# Substitutions in a minibinder against a glycine cleavage protein H-like protein

The target is the glycine cleavage protein H-like protein from Chlamydiifrater.

Target sequence: MYFSENHVWISPIHSDVVKMGLSIIMKKNLGEIIHVDLPSLEKQLKSGDVLALLESSKAAIEVLTPLEGVVLQINEALKEDTDLINSSPEGEGWLVVLKLTKSFNPDNFLSREKYESSGD

Starting binder sequence: MSRRPSRAERERLERLKARAEEILERLLGRYGIESFSLEPFGDDLYVFIRYEGDPPGSGPSDVIPFSEADMDSLERRLREFLEARLRARQ

The predicted pose of the binder on its target:
Amino acid sequence: MYFSENHVWISPIHSDVVKMGLSIIMKKNLGEIIHVDLPSLEKQLKSGDVLALLESSKAAIEVLTPLEGVVLQINEALKEDTDLINSSPEGEGWLVVLKLTKSFNPDNFLSREKYESSGD
Amino acid sequence: MSRRPSRAERERLERLKARAEEILERLLGRYGIESFSLEPFGDDLYVFIRYEGDPPGSGPSDVIPFSEADMDSLERRLREFLEARLRARQ
């Protein structure tokens, strides 16, 4: 599992297919999430586009994709149980599967150790 | 960036999807498949797989694309892929 500086975790499942979601560190900073808006299947995303829209009790927060590709799957369980992202943001709270335009390059991303050490 | 598939191309992908589903339903126990989903995209069928032992609800952990050209060899290629993955998980 790899991390972007904008708090997206990335789990490669093929050379050009990744699963993505919100890091537990960012989830803790946001507090309780009450709604998750996921992209449509087959939507083309460029790096920096909105991957998902999260709503807490007081704010809407945009999760931005660090990678360019097309949405192949979304976590439909979040539509029925938003608490999955609250209780398990790096597991059951996964957001999307993306088919990348280029093969995944782990050198562009942080390991968990480096990501977590970049905080205090 | 790929063009939209024609009606004939979509029909071939749907036949490929139906055949893949039939094969995978027979292979679940042999290869430790917890669940799978079949997603046509572009000219390909994406077979997403979750294995037994994957964390519950964690989504797919593996994927393989097939094209309509794979119809005649589909079961052989699925078995070869799943055998390789089974060995890699040991």
């Amino acid at each position: 599992m790899y991390f972007s500086e904008n708090h997206v975790w990335i789990s490669p499942i093929h050379s050009d297919v990744v699963k993505m979601g919100l890091s537990i560190i960012m989830k803790k900073n946001l507090g309780e999430i009450i709604h998750v808006d996921l992209p449509s299947l087959e939507k083309q995303l460029k790096s920096g586009d909105v991957l998902a829209l999260l709503e807490s009790s007081k704010a809407a927060i945009e999760v931005l994709t660090p990678l360019e590709g097309v949405v192949l799957q979304i976590n439909e369980a979040l539509k029925e149980d938003t608490d999955l992202i609250n209780s398990s943001p790096e597991g059951e709270g996964w957001l999307v599967v993306l088919k990348l335009t280029k093969s995944f390059n782990p050198d562009n991303f942080l390991s968990r150790e480096k990501y977590e050490s970049s905080g205090d | 960036m790929s063009r939209r598939p024609s009606r004939a191309e979509r029909e071939r992908l749907e036949r490929l999807k139906a055949r893949a589903e039939e094969i995978l339903e027979r292979l679940l126990g042999r290869y430790g498949i917890e669940s799978f989903s079949l997603e046509p995209f572009g000219d390909d069928l994406y077979v997403f797989i979750r294995y037994e032992g994957d964390p519950p609800g964690s989504g797919p952990s593996d994927v393989i694309p097939f094209s309509e050209a794979d119809m005649d060899s589909l079961e052989r290629r699925l078995r070869e892929f799943l055998e390789a993955r089974l060995r890699a998980r040991q």

All structures and binding outcomes here come from computational prediction, and none has been measured experimentally.

## Trial 1: Gly57Tyr/Pro60Gln

Gly57Tyr/Pro60Gln ranks far below the starting design, our initial running best. Both positions lie in a binder loop. Gly57 makes a backbone hydrogen bond to target Trp94, while Pro60 makes one to target Lys19 and rests against Trp94 and Val97. The variant cannot be placed reliably on the target. Glycine permits unusual backbone angles and proline restricts them, so either replacement could reshape the loop.

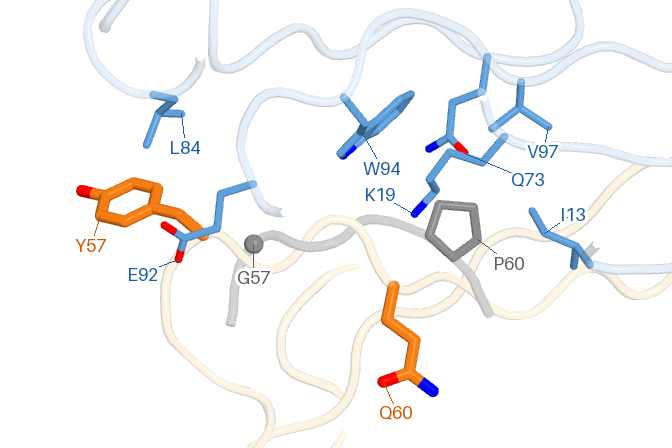
Gly57Tyr/Pro60Gln near target Lys19, Trp94 and Val97, with old side chains gray, new ones orange and target residues blue. Here and below, any dashes link polar atoms that lie close in one sampled model; the text counts only contacts that most of the models share.

## Trial 2: Gly57Met/Gly59Gln/Asp62Phe

With Gly57Met/Gly59Gln/Asp62Phe, predicted affinity drops sharply. Loop residue Gly59 only grazes target Lys19 and Trp94, as Asp62, in the binder's third strand, does target Ile13. No dependable complex emerges. Losing two glycines may strain the loop, although the phenylalanine could also be responsible.

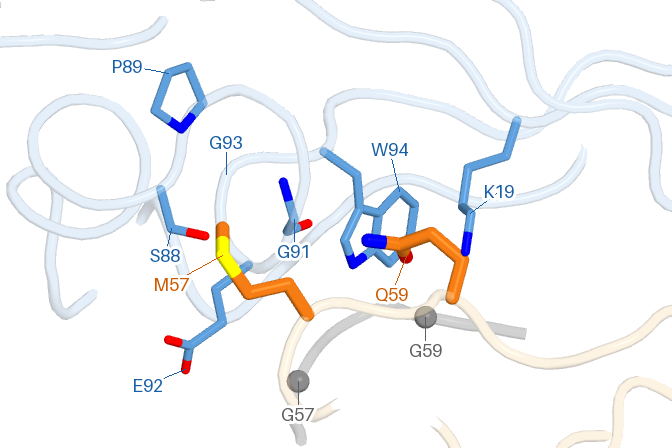
Gly57Met and Gly59Gln overlaid on the earlier pose, near target Lys19, Glu92 and Trp94.

## Trial 3: Phe48Leu/Gly57Ser

Phe48Leu/Gly57Ser weakens the modelled interaction. From the binder's second strand, Phe48 covers target Ile13, Leu72, Gln73 and Val97, whereas the smaller leucine reaches only Leu72 and Gln73. Ser57 touches target Glu92 but lacks the bond to Trp94. Binder Phe41 also trades target Glu42 and Leu72 for Lys99, while binder Glu39 picks up Leu72. Either substitution could account for the decline.

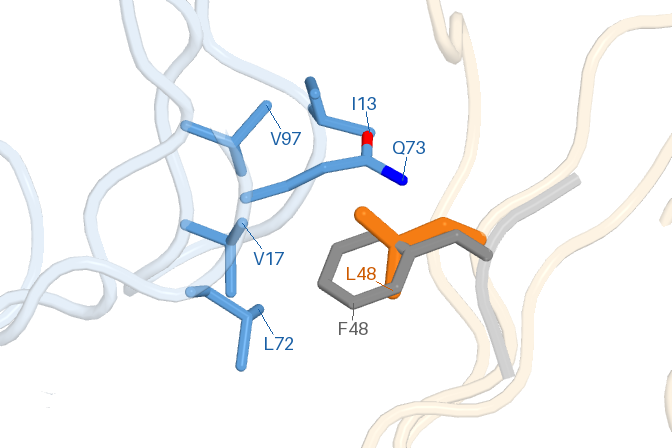
Phe48Leu beside target Ile13, Leu72, Gln73 and Val97.

## Trial 4: Met1Ser/Ser58Glu/Pro60Asp

Met1Ser/Ser58Glu/Pro60Asp is predicted to impair binding severely. The binder's Met1 has no lasting contact, but Ser58 and Pro60 both hydrogen-bond through the backbone to target Lys19. Acids near a lysine sound attractive, yet the variant's placement is uncertain. Aspartate probably suits the nonpolar surface under Pro60 poorly.

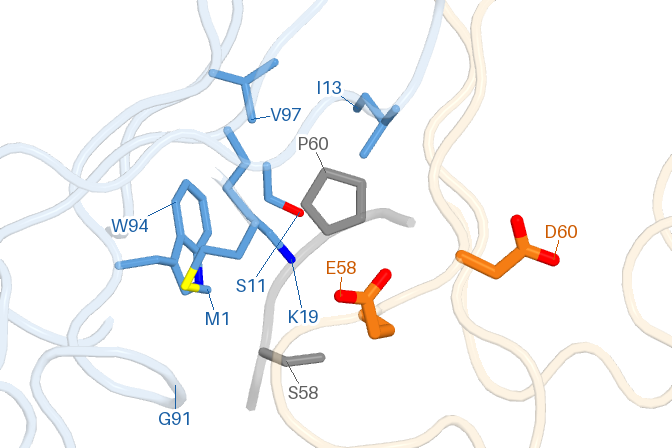
Ser58Glu and Pro60Asp overlaid on the earlier pose, near target Lys19, Trp94 and Val97.

## Trial 5: Glu39Ile/Tyr46Phe/Val63Ala

Glu39Ile/Tyr46Phe/Val63Ala strengthens the modelled interaction and becomes the running best. In the binder's first strand, Ile39 lies against target Gln73, which the glutamate only brushed. In the second, Phe46 keeps target Lys99 and exchanges Leu72 for Val17. In the third, Ala63 preserves valine's packing with target Ile13 and Val17, adding a backbone-to-backbone hydrogen bond with Ile13 and a backbone bond to His14.

Binder Pro65 now meets His14 too, while Ser37 loses its bond to Gln73 and Pro60 its packing with Trp94. The smaller alanine may let the backbones approach, but the three substitutions share the credit.

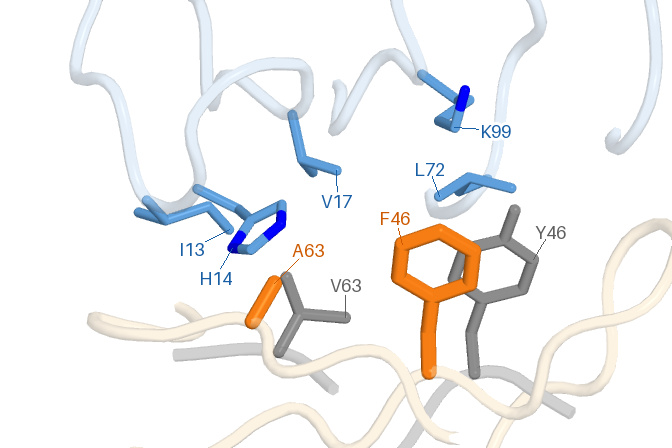
Tyr46Phe and Val63Ala among target Ile13, His14, Val17, Leu72 and Lys99.

## Trial 6: Ile39Val/Phe48Tyr/Ala63Gln

Ile39Val/Phe48Tyr/Ala63Gln ranks much lower than the running best, and no reliable arrangement is found. Valine shortens the side chain against target Gln73, and tyrosine brings a hydroxyl to a largely nonpolar patch. Glutamine may be too long for the close approach to target Ile13.

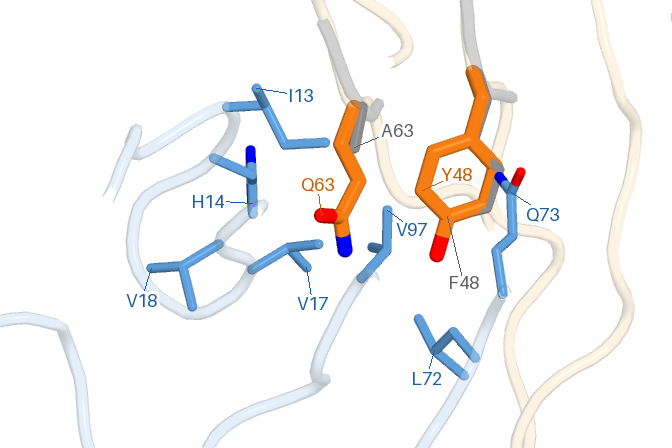
Phe48Tyr and Ala63Gln overlaid on the earlier pose, near target Ile13, His14, Val17 and Leu72.

## Trial 7: Gly57Asn

Gly57Asn leaves predicted affinity about level and is not kept. The binder loop retains its backbone bond to target Trp94. Asparagine adopts glycine-like backbone angles relatively easily, which may explain the tolerance.

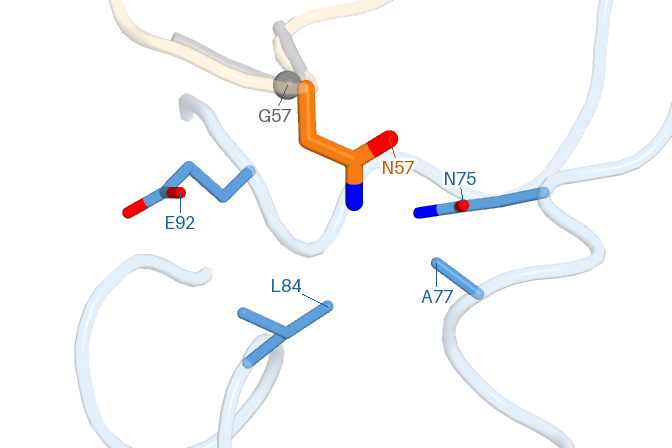
Gly57Asn near target Asn75, Leu84 and Glu92.

## Trial 8: Phe41Tyr/Asp62Ile

After Phe41Tyr/Asp62Ile, the modelled interaction is far weaker. In the running best, first-strand Phe41 lies across target Val70, Leu72 and Lys99, and Asp62 hardly reaches target Ile13. The variant adds a hydroxyl at one site and removes a charge at the other. Without a trustworthy pose, this trial cannot separate their effects.

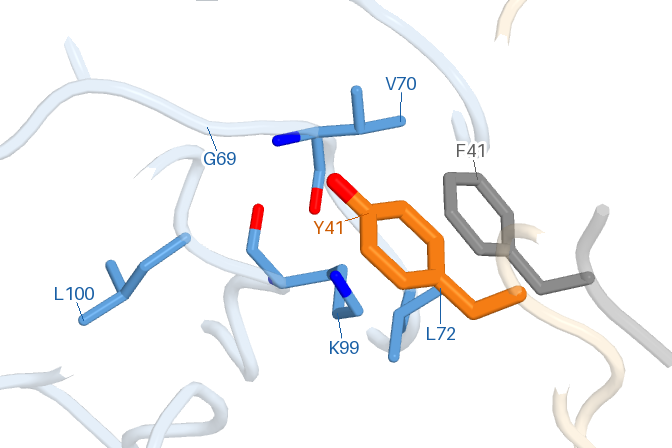
Phe41Tyr overlaid on the earlier pose, near target Val70, Leu72 and Lys99.

## Trial 9: Phe48Trp/Gly59Ile/Pro65Val

Predicted affinity falls steeply with Phe48Trp/Gly59Ile/Pro65Val, and the binder's position becomes uncertain. Tryptophan may overfill the space around target Leu72 and Val97, isoleucine may distort the binder loop, and valine replaces the third-strand proline that meets target His14.

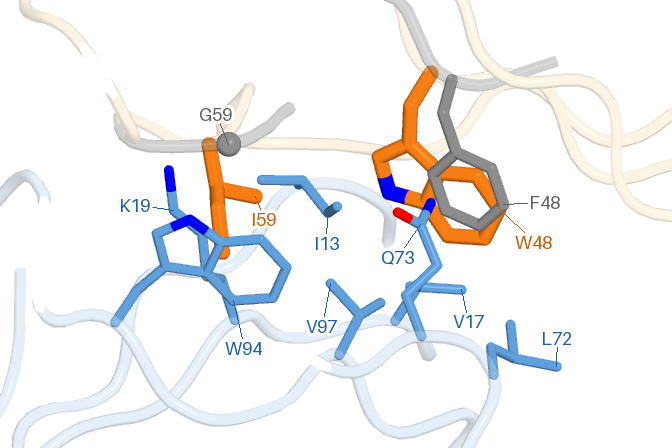
Phe48Trp and Gly59Ile overlaid on the earlier pose, near target Lys19, Leu72, Trp94 and Val97.

## Trial 10: Phe41Trp/Ala63Gly

Phe41Trp/Ala63Gly ranks lower. The binder's Trp41 keeps target Val70 and Leu72, swapping Lys99 for Glu42. Gly63 retains the backbone pairing with target Ile13 but loses the His14 bond and the packing against Ile13 and Val17. Although binder Phe48 now reaches Val17, alanine's methyl group may be missed.

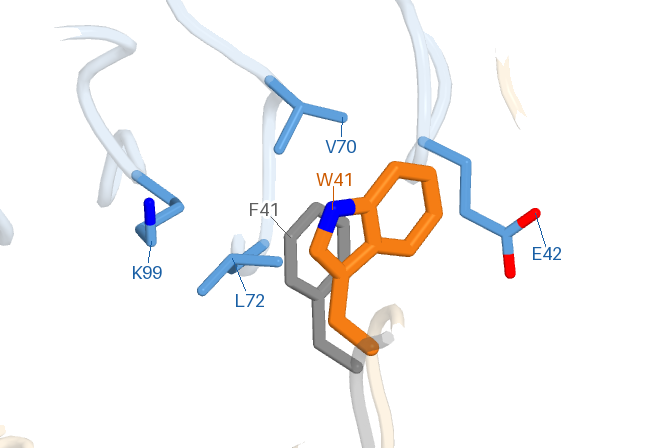
Phe41Trp beside target Glu42, Val70, Leu72 and Lys99.

## Trial 11: Gly59Asp/Pro65Tyr

Gly59Asp/Pro65Tyr is predicted to impair binding greatly, and yields no convincing complex. Aspartate adds charge to the binder loop near target Lys19 and Trp94, while tyrosine adds bulk by His14. Losing the backbone preferences of glycine or proline could be the cause.

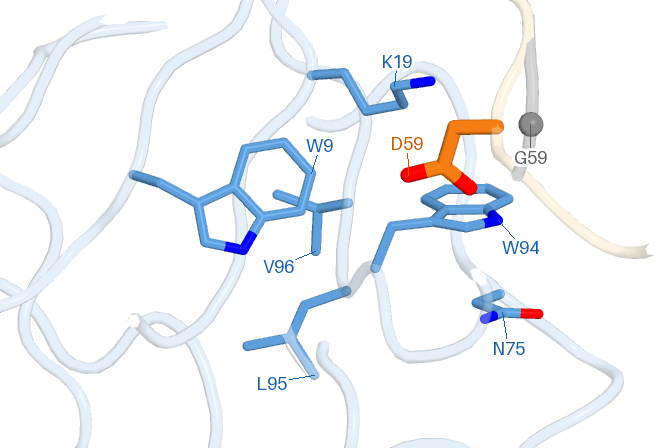
Gly59Asp overlaid on the earlier pose, near target Lys19 and Trp94.

## Trial 12: Ser37Gln/Pro56Trp

A large decrease in predicted affinity follows Ser37Gln/Pro56Trp. First-strand Ser37 only skims target Gln73, and loop residue Pro56 only skims target Glu92. Such light contacts do not explain why the variant has no reliable pose, though a change in loop shape might.

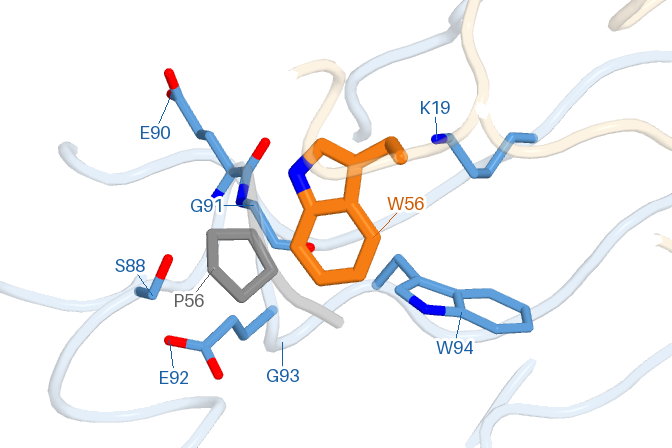
Pro56Trp overlaid on the earlier pose, near target Gly91, Glu92 and Trp94.

## Trial 13: Phe46Ile/Ser58Ala/Pro60Val

Phe46Ile/Ser58Ala/Pro60Val ranks far lower, with no dependable placement. The binder loses both the aromatic ring against target Val17 and Lys99 and the proline against Ile13 and Val97. The replacements are nonpolar, so shape or the loop's backbone bonding to target Lys19 may matter more than hydrophobicity alone.

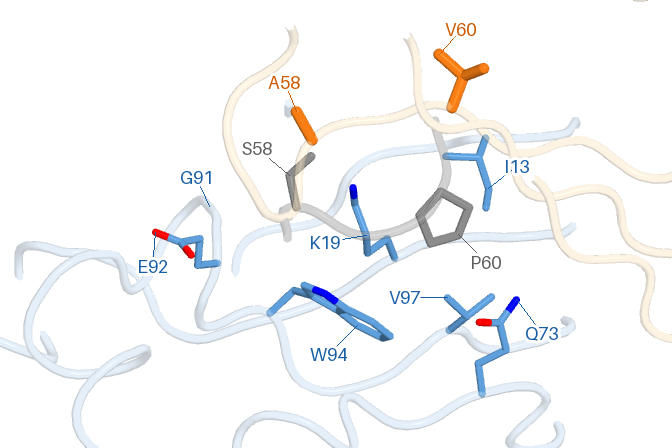
Ser58Ala and Pro60Val overlaid on the earlier pose, near target Ile13, Lys19 and Val97.

## Trial 14: Ser61Ile

Ser61Ile alone makes the modelled interaction much weaker. This third-strand serine scarcely touches target Ile13, and isoleucine makes only glancing contact with Ile13 and Lys19. The contacts do not explain the loss, but a bulky, branched residue may disturb the adjoining binder loop.

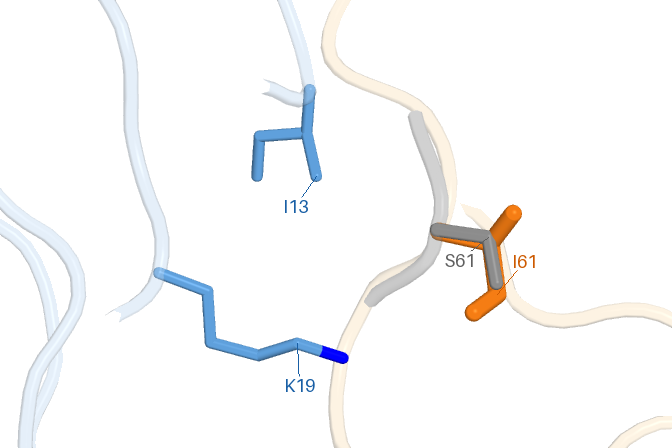
Ser61Ile near target Ile13 and Lys19.

## Trial 15: Phe41Tyr

Phe41Tyr increases predicted affinity and is carried into the running best. The binder's ring stays on target Val70 and Leu72 and exchanges Lys99 for Glu42, while a new hydrogen bond forms to target Gln44. Binder Phe48 also gains target Val17.

Tyrosine seems to suit this site by covering a nonpolar patch while offering a hydroxyl to its polar rim. The result also points to Asp62Ile as the likely problem in trial 8.

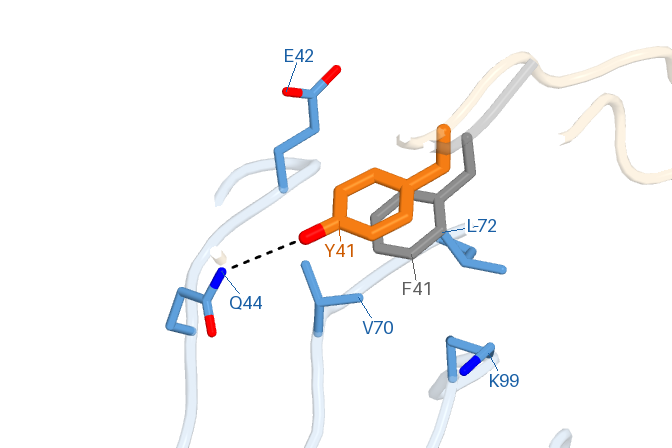
Phe41Tyr beside target Glu42, Gln44, Val70 and Leu72.

## Trial 16: Tyr41Trp/Ser58Ala/Pro65Arg

With Tyr41Trp/Ser58Ala/Pro65Arg, the design ranks far lower. Trp41 preserves the ring's packing but loses the bond to target Gln44, while Ala58 keeps the backbone bond to target Lys19. Arg65 gives up packing on target His14 and forms a salt bridge with Asp16, but sits near the similarly charged Lys99. Binder Ala63 also loses target Val17. These losses and the possible repulsion appear to outweigh the salt bridge.

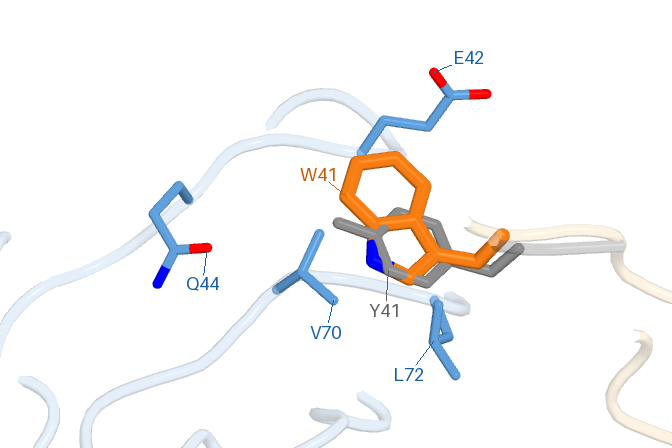
Tyr41Trp beside target Glu42, Gln44, Val70 and Leu72.

## Trial 17: Phe46Tyr

Phe46Tyr makes little difference to predicted binding, so phenylalanine stays. Either ring lies against target Val17, Leu72 and Lys99, though binder Phe48 loses Val17 in the variant. This hydroxyl finds no hydrogen-bond partner on the target. Reversing Tyr46Phe costs so little that the gain in trial 5 probably came from the other substitutions.

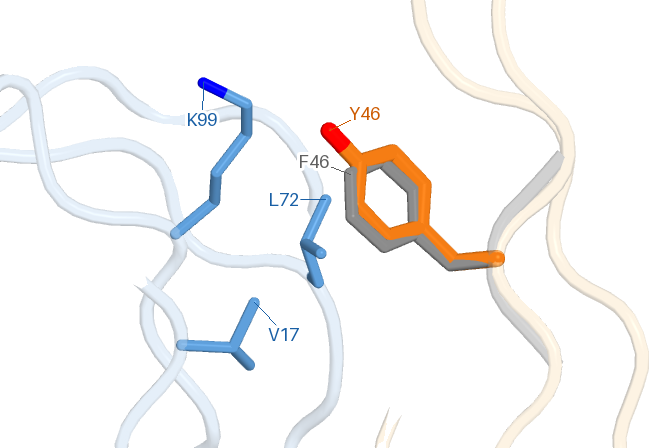
Phe46Tyr beside target Val17, Leu72 and Lys99.

## Trial 18: Asp44Glu/Phe48Leu

Asp44Glu/Phe48Leu is predicted to improve binding, and both substitutions join the running best. Neither acid at binder position 44, in the second strand, makes steady target contact. Leu48 keeps only target Gln73, giving up Ile13, Val17, Leu72 and Val97, while binder Ile39 gains Leu72.

The contacts do not readily explain the improvement. Phe48Leu also appeared in the weaker modelled complex of trial 3, so its effect may depend on its neighbors, or the accompanying substitution may have decided each result.

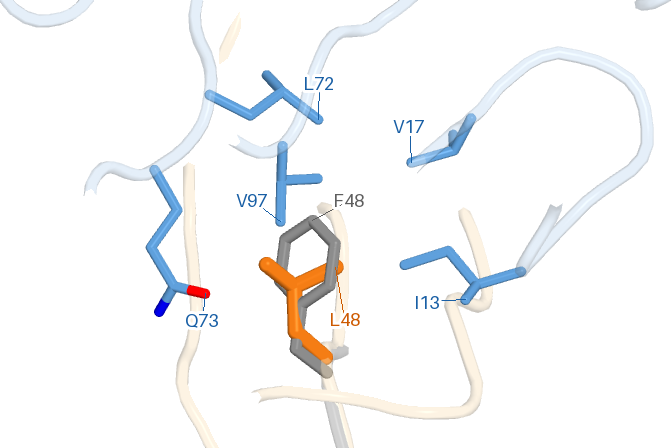
Phe48Leu near target Ile13, Val17, Leu72, Gln73 and Val97.

## Trial 19: Gly57Asn

On this running best, Gly57Asn again ranks about the same and is not adopted. The binder's backbone bond to target Trp94 persists, with no new contact from the side chain.

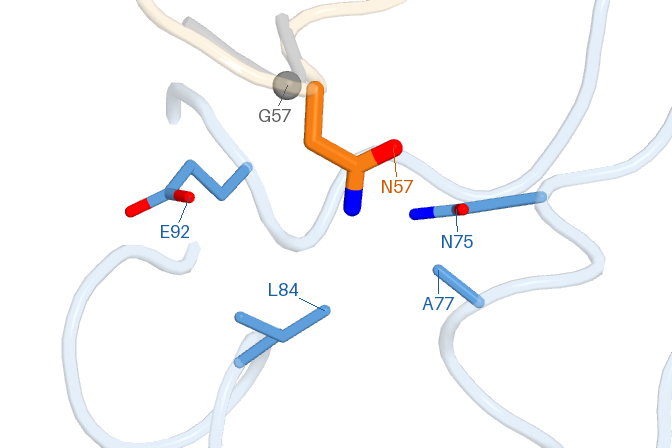
Gly57Asn near target Asn75, Leu84 and Glu92.

## The final design

The overall best comes from trial 18 and carries Glu39Ile/Phe41Tyr/Asp44Glu/Tyr46Phe/Phe48Leu/Val63Ala. It ranks far above the start, and its interface is predicted with confidence.

Final sequence: MSRRPSRAERERLERLKARAEEILERLLGRYGIESFSLIPYGDELFVLIRYEGDPPGSGPSDAIPFSEADMDSLERRLREFLEARLRARQ

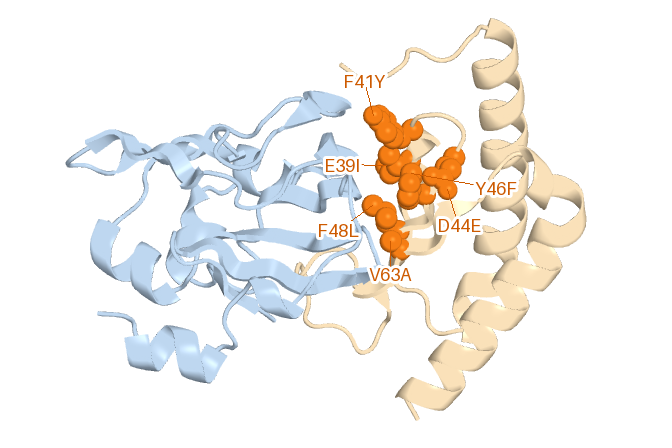
The final complex, with the target pale blue, the binder pale orange and side chains that differ from the start as orange spheres.

## What this target wants from a binder

The predictions favor nonpolar side chains over the target's strands, with hydrogen bonds around them. Binder Tyr41 has the clearest support, covering target Val70 and Leu72 and bonding to Gln44. Position 46 takes phenylalanine or tyrosine against target Val17, Leu72 and Lys99. Binder Ile39 meets target Leu72, and Leu48 and Ser37 engage Gln73. Alanine suits position 63, pairing backbones with target Ile13 while still reaching Val17, and binder Pro65 rests on target His14.

They also favor preserving the binder loop from Pro56 to Pro60, whose backbone bonds to target Trp94 and Lys19, and whose Pro60 contacts Ile13, Trp94 and Val97. Asparagine is tolerated at position 57.

Avoid isoleucine at binder position 61 and probably at 62. Be wary of replacing Pro56, Gly59, Pro60 or Pro65, of tryptophan at 41 or 48, and of glycine or glutamine at 63, although these were tested only in combinations.